Researcher: An arginine stands at the rim of a leucine-rich helical patch on this target, an actinomycete microcin J25-processing protein McjB C-terminal domain-containing protein.

The target sequence is: MTGPRVVPDRITLPPHRRVLPLLAVAAATVLTRLPPKHLCSILEHLRRNARPATVDQAAAARRAVVAVSLRCAGEGCLPRSVAAALLCRLHGTWPTWRTGVRTHPFAAHAWIEAHGQVIDEIHPAGTFTPMLTVAPERSSTKDRSVNSLTHNTVPPWGRT

The starting design, an 80-residue minibinder, is: MDDEEDEELYKRFLKYLSSKFGISESEAEKYFEIVFRYLSSSSSSDDDDDDDEDDEDFELAVLLFLLLFEFADYESAAAA

Modeller: That arginine is target R89, beside the binder's third helix. Every structure and binding change here is a computational prediction, not a measurement. Each substitution is in the binder, and each mutant is compared with the current lead, initially the starting design.

Researcher: What's S76→Y likely to do to binding?

Modeller: Likely diminish it. S76, in helix 3, rests against target N49 and hydrogen-bonds to target R89. The mutant has no reliable predicted placement, so I can only infer that tyrosine is too bulky for this polar spot.

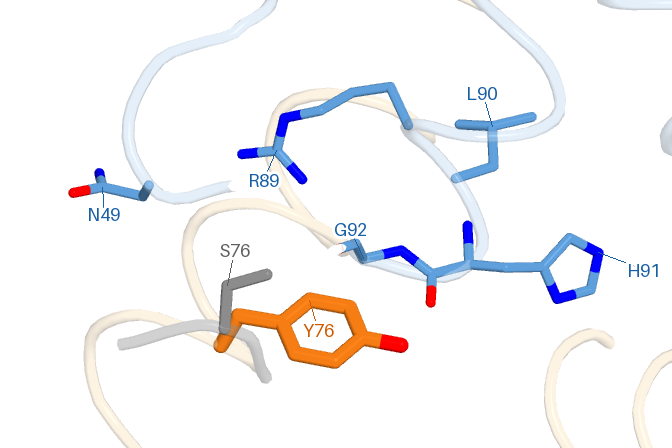
S76→Y near target N49, R89 and L90, with the old side chain gray, the new one orange and target residues blue. In every panel, a dashed line is a polar contact in that particular model; the discussion ignores those that don't recur across predictions.

Researcher: Is the mutant with Y10→Q, R37→M, L68→I and A72→I worth synthesizing for tighter binding?

Modeller: No, it is predicted to bind worse. Binder Y10, L68 and A72 touch target H16, L20 and L90 respectively, while R37 has no lasting partner. Reshaping those contacts may spoil the fit, but the mutant's position is uncertain and no single substitution can be blamed.

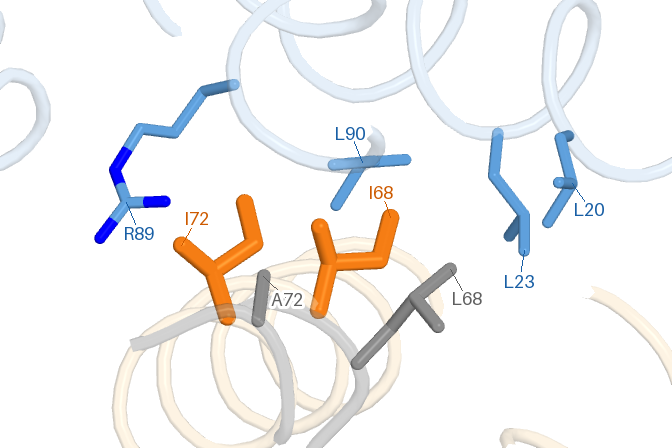
L68→I and A72→I laid onto the earlier design's pose, near target L20, L23, R89 and L90.

Researcher: My colleague thinks the mutant with F36→D, S43→E, E75→Q and A79→D binds more poorly. Is that true?

Modeller: No, it is predicted to bind far more strongly and becomes the current lead. In helix 2, F36 lies against target V19 and L22; D36 keeps the V19 contact and forms a salt bridge with target R18. S43 has no steady partner, whereas the longer E43 reaches target R71 for a salt bridge and hydrogen-bonds to target S69, while its backbone bonds to that of target L70.

Elsewhere, binder F13 gains target L20 and L90, though binder L9 loses L90. Positions 75 and 79 stay off the interface. Pairing acids with arginines plausibly explains the gain, but no substitution is tested alone.

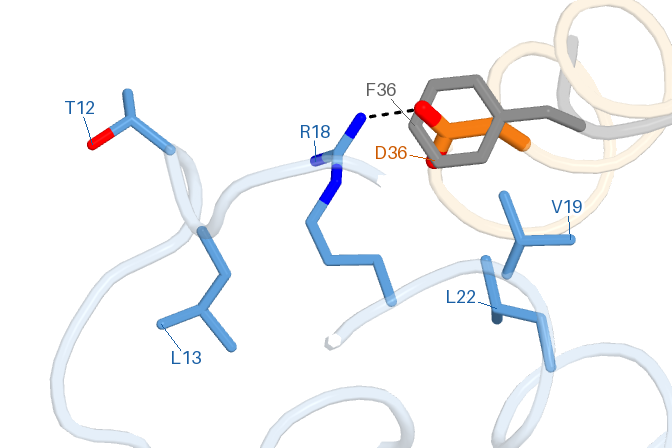
F36→D near target R18, V19 and L22.

Researcher: Could L9→V weaken the interaction with the target?

Modeller: Yes, the predicted weakening is large. Both leucine and valine touch target L20 and H91 from helix 1, so the partners alone don't explain it. The shorter, branched valine may seat the helices differently: binder F58 loses target T29 and binder F65 loses target L23, although other contacts form.

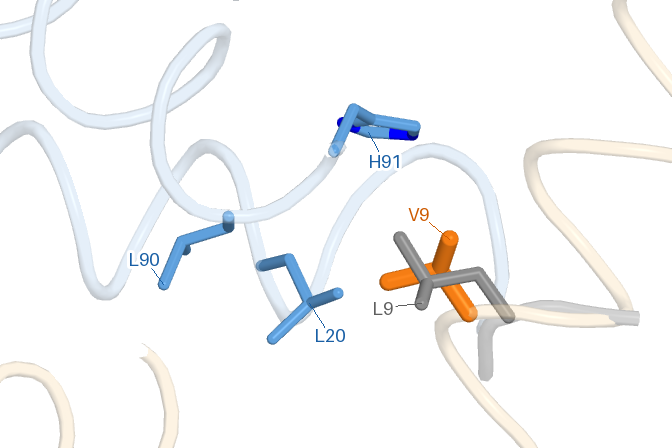
L9→V near target L20, L90 and H91.

Researcher: What are D6→E and F69→L likely to do to binding?

Modeller: Diminish it greatly, by prediction. E6 keeps the hydrogen bond from D6 to target H91 and adds contact with target L20. In helix 3, F69 lies against target L46 and R89, while L69 keeps L46 but trades R89 for L90. An aromatic ring may suit that arginine better, though either substitution could be responsible.

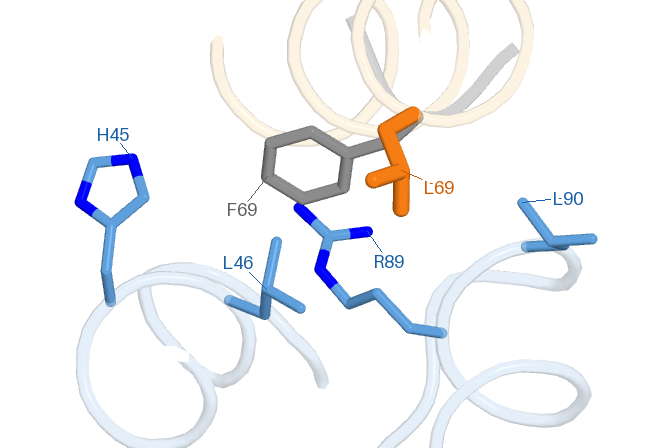
F69→L near target L46, R89 and L90.

Researcher: Is the mutant with V62→F, D73→N, S76→Q and A77→L worth making?

Modeller: No, its modelled binding is worse. D73 forms a salt bridge with target R89 and a hydrogen bond with target N49, and neutral N73 keeps neither. Q76 only grazes the partners of S76, L77 has no steady contact, and position 62 moves from target A26 to V30 as the binder shifts. Losing that polar network is a plausible cause.

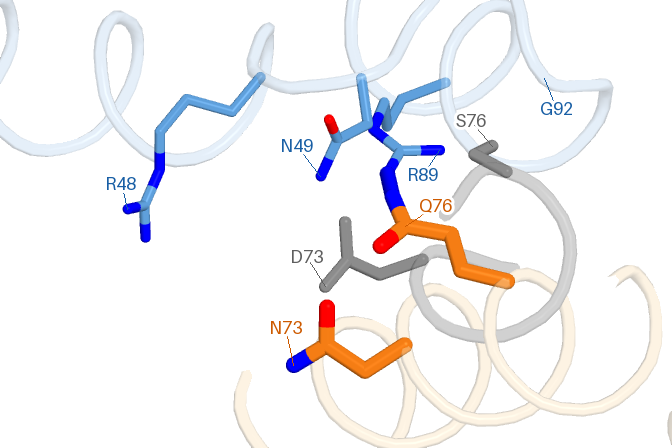
S76→Q and D73→N near target R48, N49 and R89.

Researcher: My colleague expects A77→P to bind more poorly than the current lead. Do you agree?

Modeller: Yes, the prediction supports your colleague. A77 only brushes target N49, and P77 has no lasting contact. Proline lacks the backbone hydrogen that helices use, so it may disturb the end of helix 3. Farther away, binder E43 loses its backbone bond to target L70.

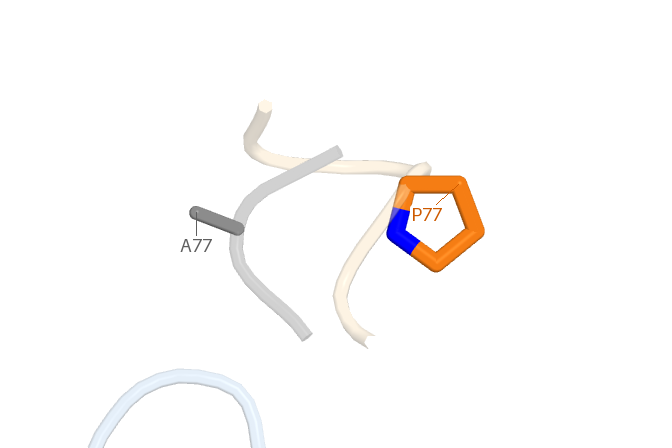
A77→P, with the old binder laid onto the new pose.

Researcher: Could S44→A weaken the interaction?

Modeller: Unlikely; it is predicted to strengthen it, and this mutant becomes the current lead. S44 just grazes target L70 and A44 has no steady partner, so contacts don't explain the gain. Alanine favors helices and may stabilize helix 2 beside binder E43.

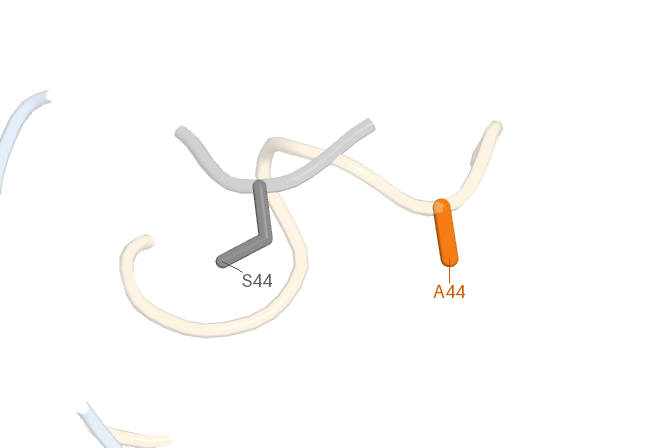
S44→A, with the old binder laid onto the new pose.

Researcher: What are D3→W, E7→T, F65→V and F69→Y likely to do?

Modeller: Sharply diminish predicted binding. Binder D3 forms a salt bridge with target R17, and both D3 and E7 touch target H16. F65 nestles among target L23, A24, A27, L86 and L90, with F69 nearby against target L46 and R89. The mutant cannot be placed reliably, perhaps because it gives up both charge pairing and hydrophobic bulk.

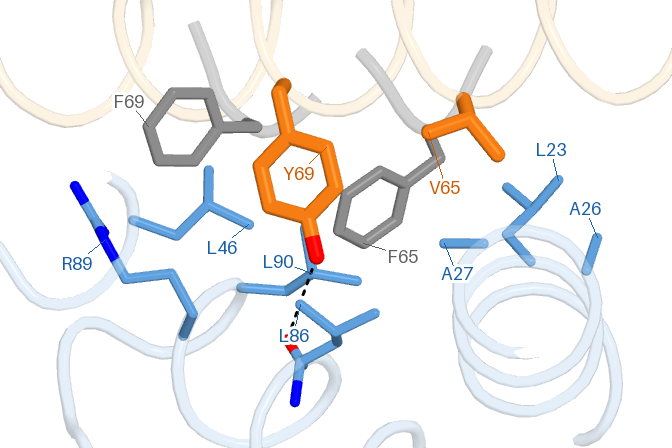
F65→V and F69→Y near target L23, A27, L46, L86, R89 and L90.

Researcher: For tighter binding, should I synthesize the mutant with D2→E, D6→K, L9→H and F58→L?

Modeller: No, it is expected to bind far worse, and no dependable arrangement emerges. D2 has no steady partner, but binder D6 and L9 both meet target H91, and F58 covers target A26, T29 and V30. The reversed charge, the polar histidine and the lost ring could each contribute.

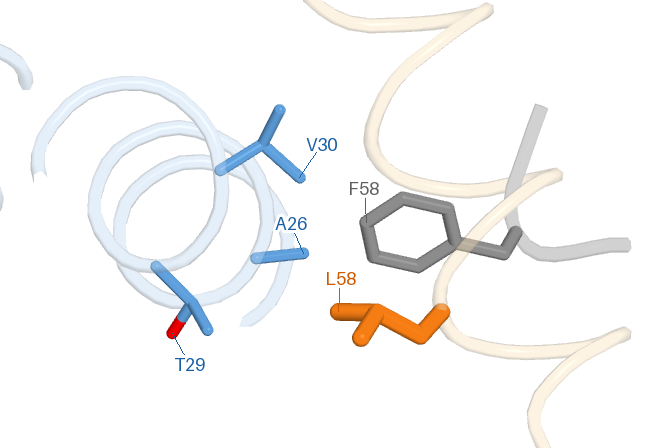
F58→L near target A26, T29 and V30.

Researcher: Is it true, as my colleague thinks, that combining D6→E, F13→W, A72→Q and A77→S gives poorer binding?

Modeller: Yes, far poorer in the prediction. Binder F13 and A72 both lean on target L90, D6 bonds to target H91, and A77 is peripheral. Larger side chains at 13 and 72 may crowd that leucine, but there is no trustworthy mutant complex to confirm it.

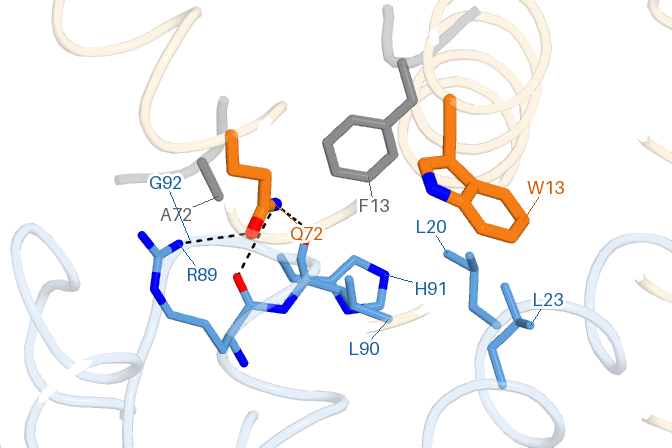
A72→Q and F13→W near target L20, L90 and H91.

Researcher: Could F65→Q weaken the interaction?

Modeller: Yes, it is predicted to weaken it greatly, leaving no convincing bound position. F65 sits among the target's leucines and alanines, including L23, A27 and L86. This lone substitution isolates its importance, and I infer that polar glutamine is a poor match for that greasy hollow.

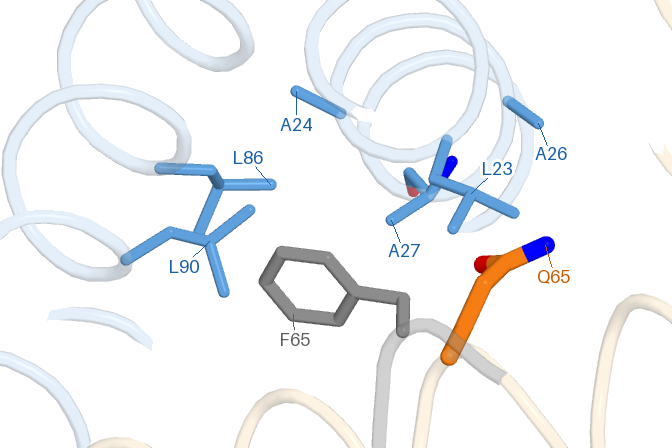
F65→Q near target L23, A24, A27, L86 and L90.

Researcher: What are S41→A and D46→E likely to do to binding?

Modeller: Enhance it, by prediction, so both join the current lead. Neither position holds a target contact before or after. However, binder L39 gains target L23 and A26, and binder E43 gains target V25. Alanine in helix 2 or glutamate in the following loop may help that helix settle.

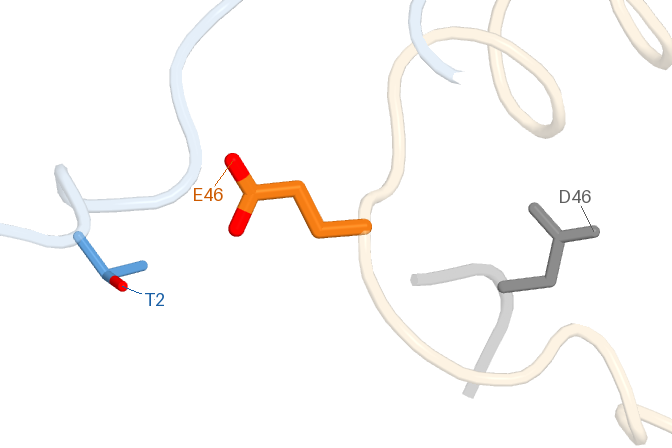
D46→E near target T2, with the old binder laid onto the new pose.

Researcher: Is the mutant with L9→I, Y10→F, A44→S and A72→D worth synthesizing?

Modeller: No, computed binding is far worse, and its placement is unresolved. It alters L9, against target L20 and H91, and Y10, against target P15, H16 and V19. It also undoes the favorable alanine at 44 and puts a charge where A72 meets target L90. Any of these could cost binding.

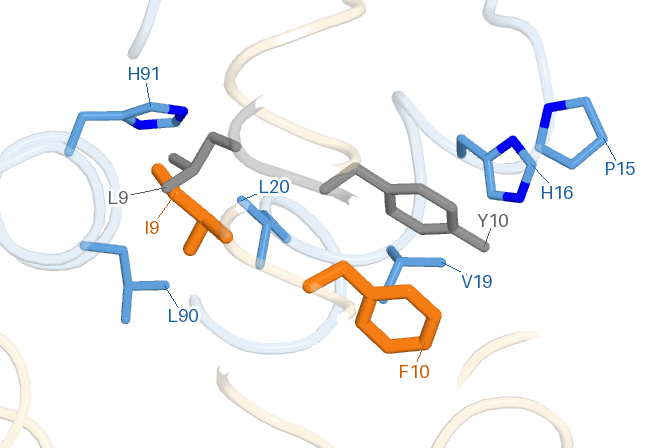
L9→I and Y10→F near target P15, H16, V19, L20 and H91.

Researcher: My colleague suspects that L9→V with F69→L binds more poorly. What is your opinion?

Modeller: The prediction agrees, by a wide margin. V9 keeps target H91 but loses L20, and L69 again exchanges target R89 for L90. Binder F13 also loses target L20. Since L9→V alone is already very costly, the share due to F69→L remains unclear.

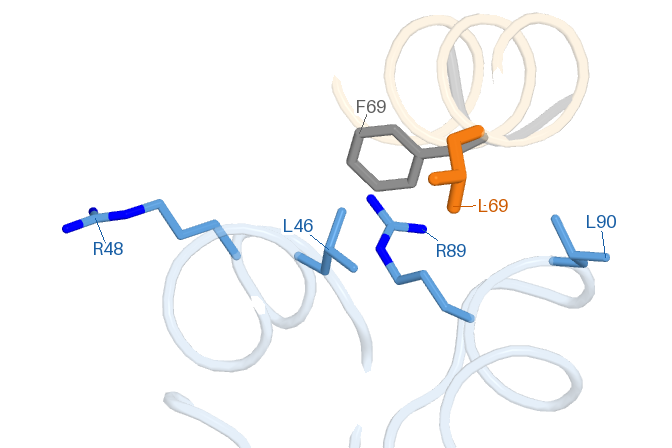
F69→L near target L46, R48, R89 and L90.

Researcher: Could E43→V with A72→E weaken the interaction?

Modeller: Yes, weaker binding is expected. V43 still touches target S69, but lacks E43's hydrogen bonds and its salt bridge to target R71. E72 meets target G92 instead of L90, and binder S76 loses its bond to target R89. Both substitutions may contribute.

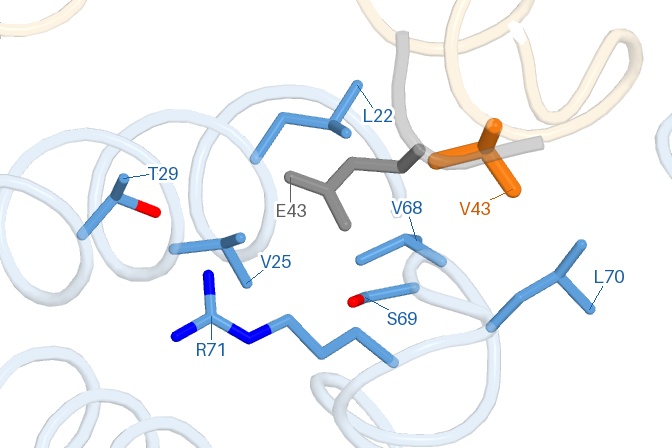
E43→V near target L22, V25, S69, L70 and R71.

Researcher: Which design is best overall?

Modeller: The current lead, carrying F36→D, S41→A, S43→E, S44→A, D46→E, E75→Q and A79→D. It is predicted to bind far better than the start, with a confidently modelled interface.

Its sequence is: MDDEEDEELYKRFLKYLSSKFGISESEAEKYFEIVDRYLSASEASEDDDDDDEDDEDFELAVLLFLLLFEFADYQSAADA

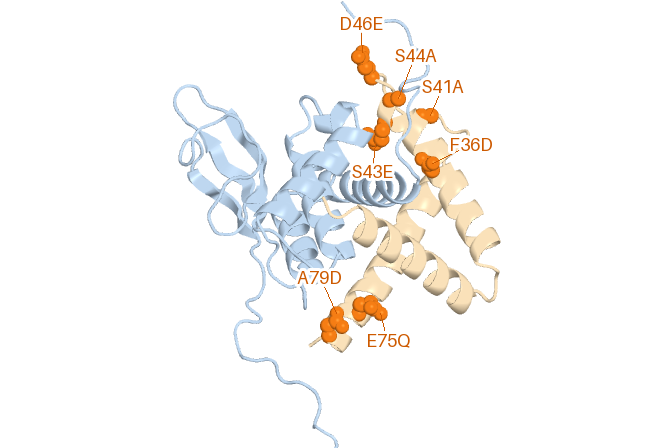
The final complex, with the target pale blue, the binder pale orange and side chains that differ from the start as orange spheres.

Researcher: What does this target want from a binder?

Modeller: The predictions favor a hydrophobic center, most clearly binder F65 among target L23, A27 and L86, and binder L9 against target L20 and H91. Binder F13, F58, F69 and a small A72 surround these, though their evidence comes from combined substitutions.

At the rim, they favor acids facing arginines: binder D3, D36 and E43 pair with target R17, R18 and R71 respectively, and binder D73 with target R48 and R89. A small hydrogen-bonding serine suits binder position 76, and alanine suits 44. They disfavor a polar residue at 65, valine at 9, bulk at 76 and proline at 77, and every mutant that enlarges A72 fares worse.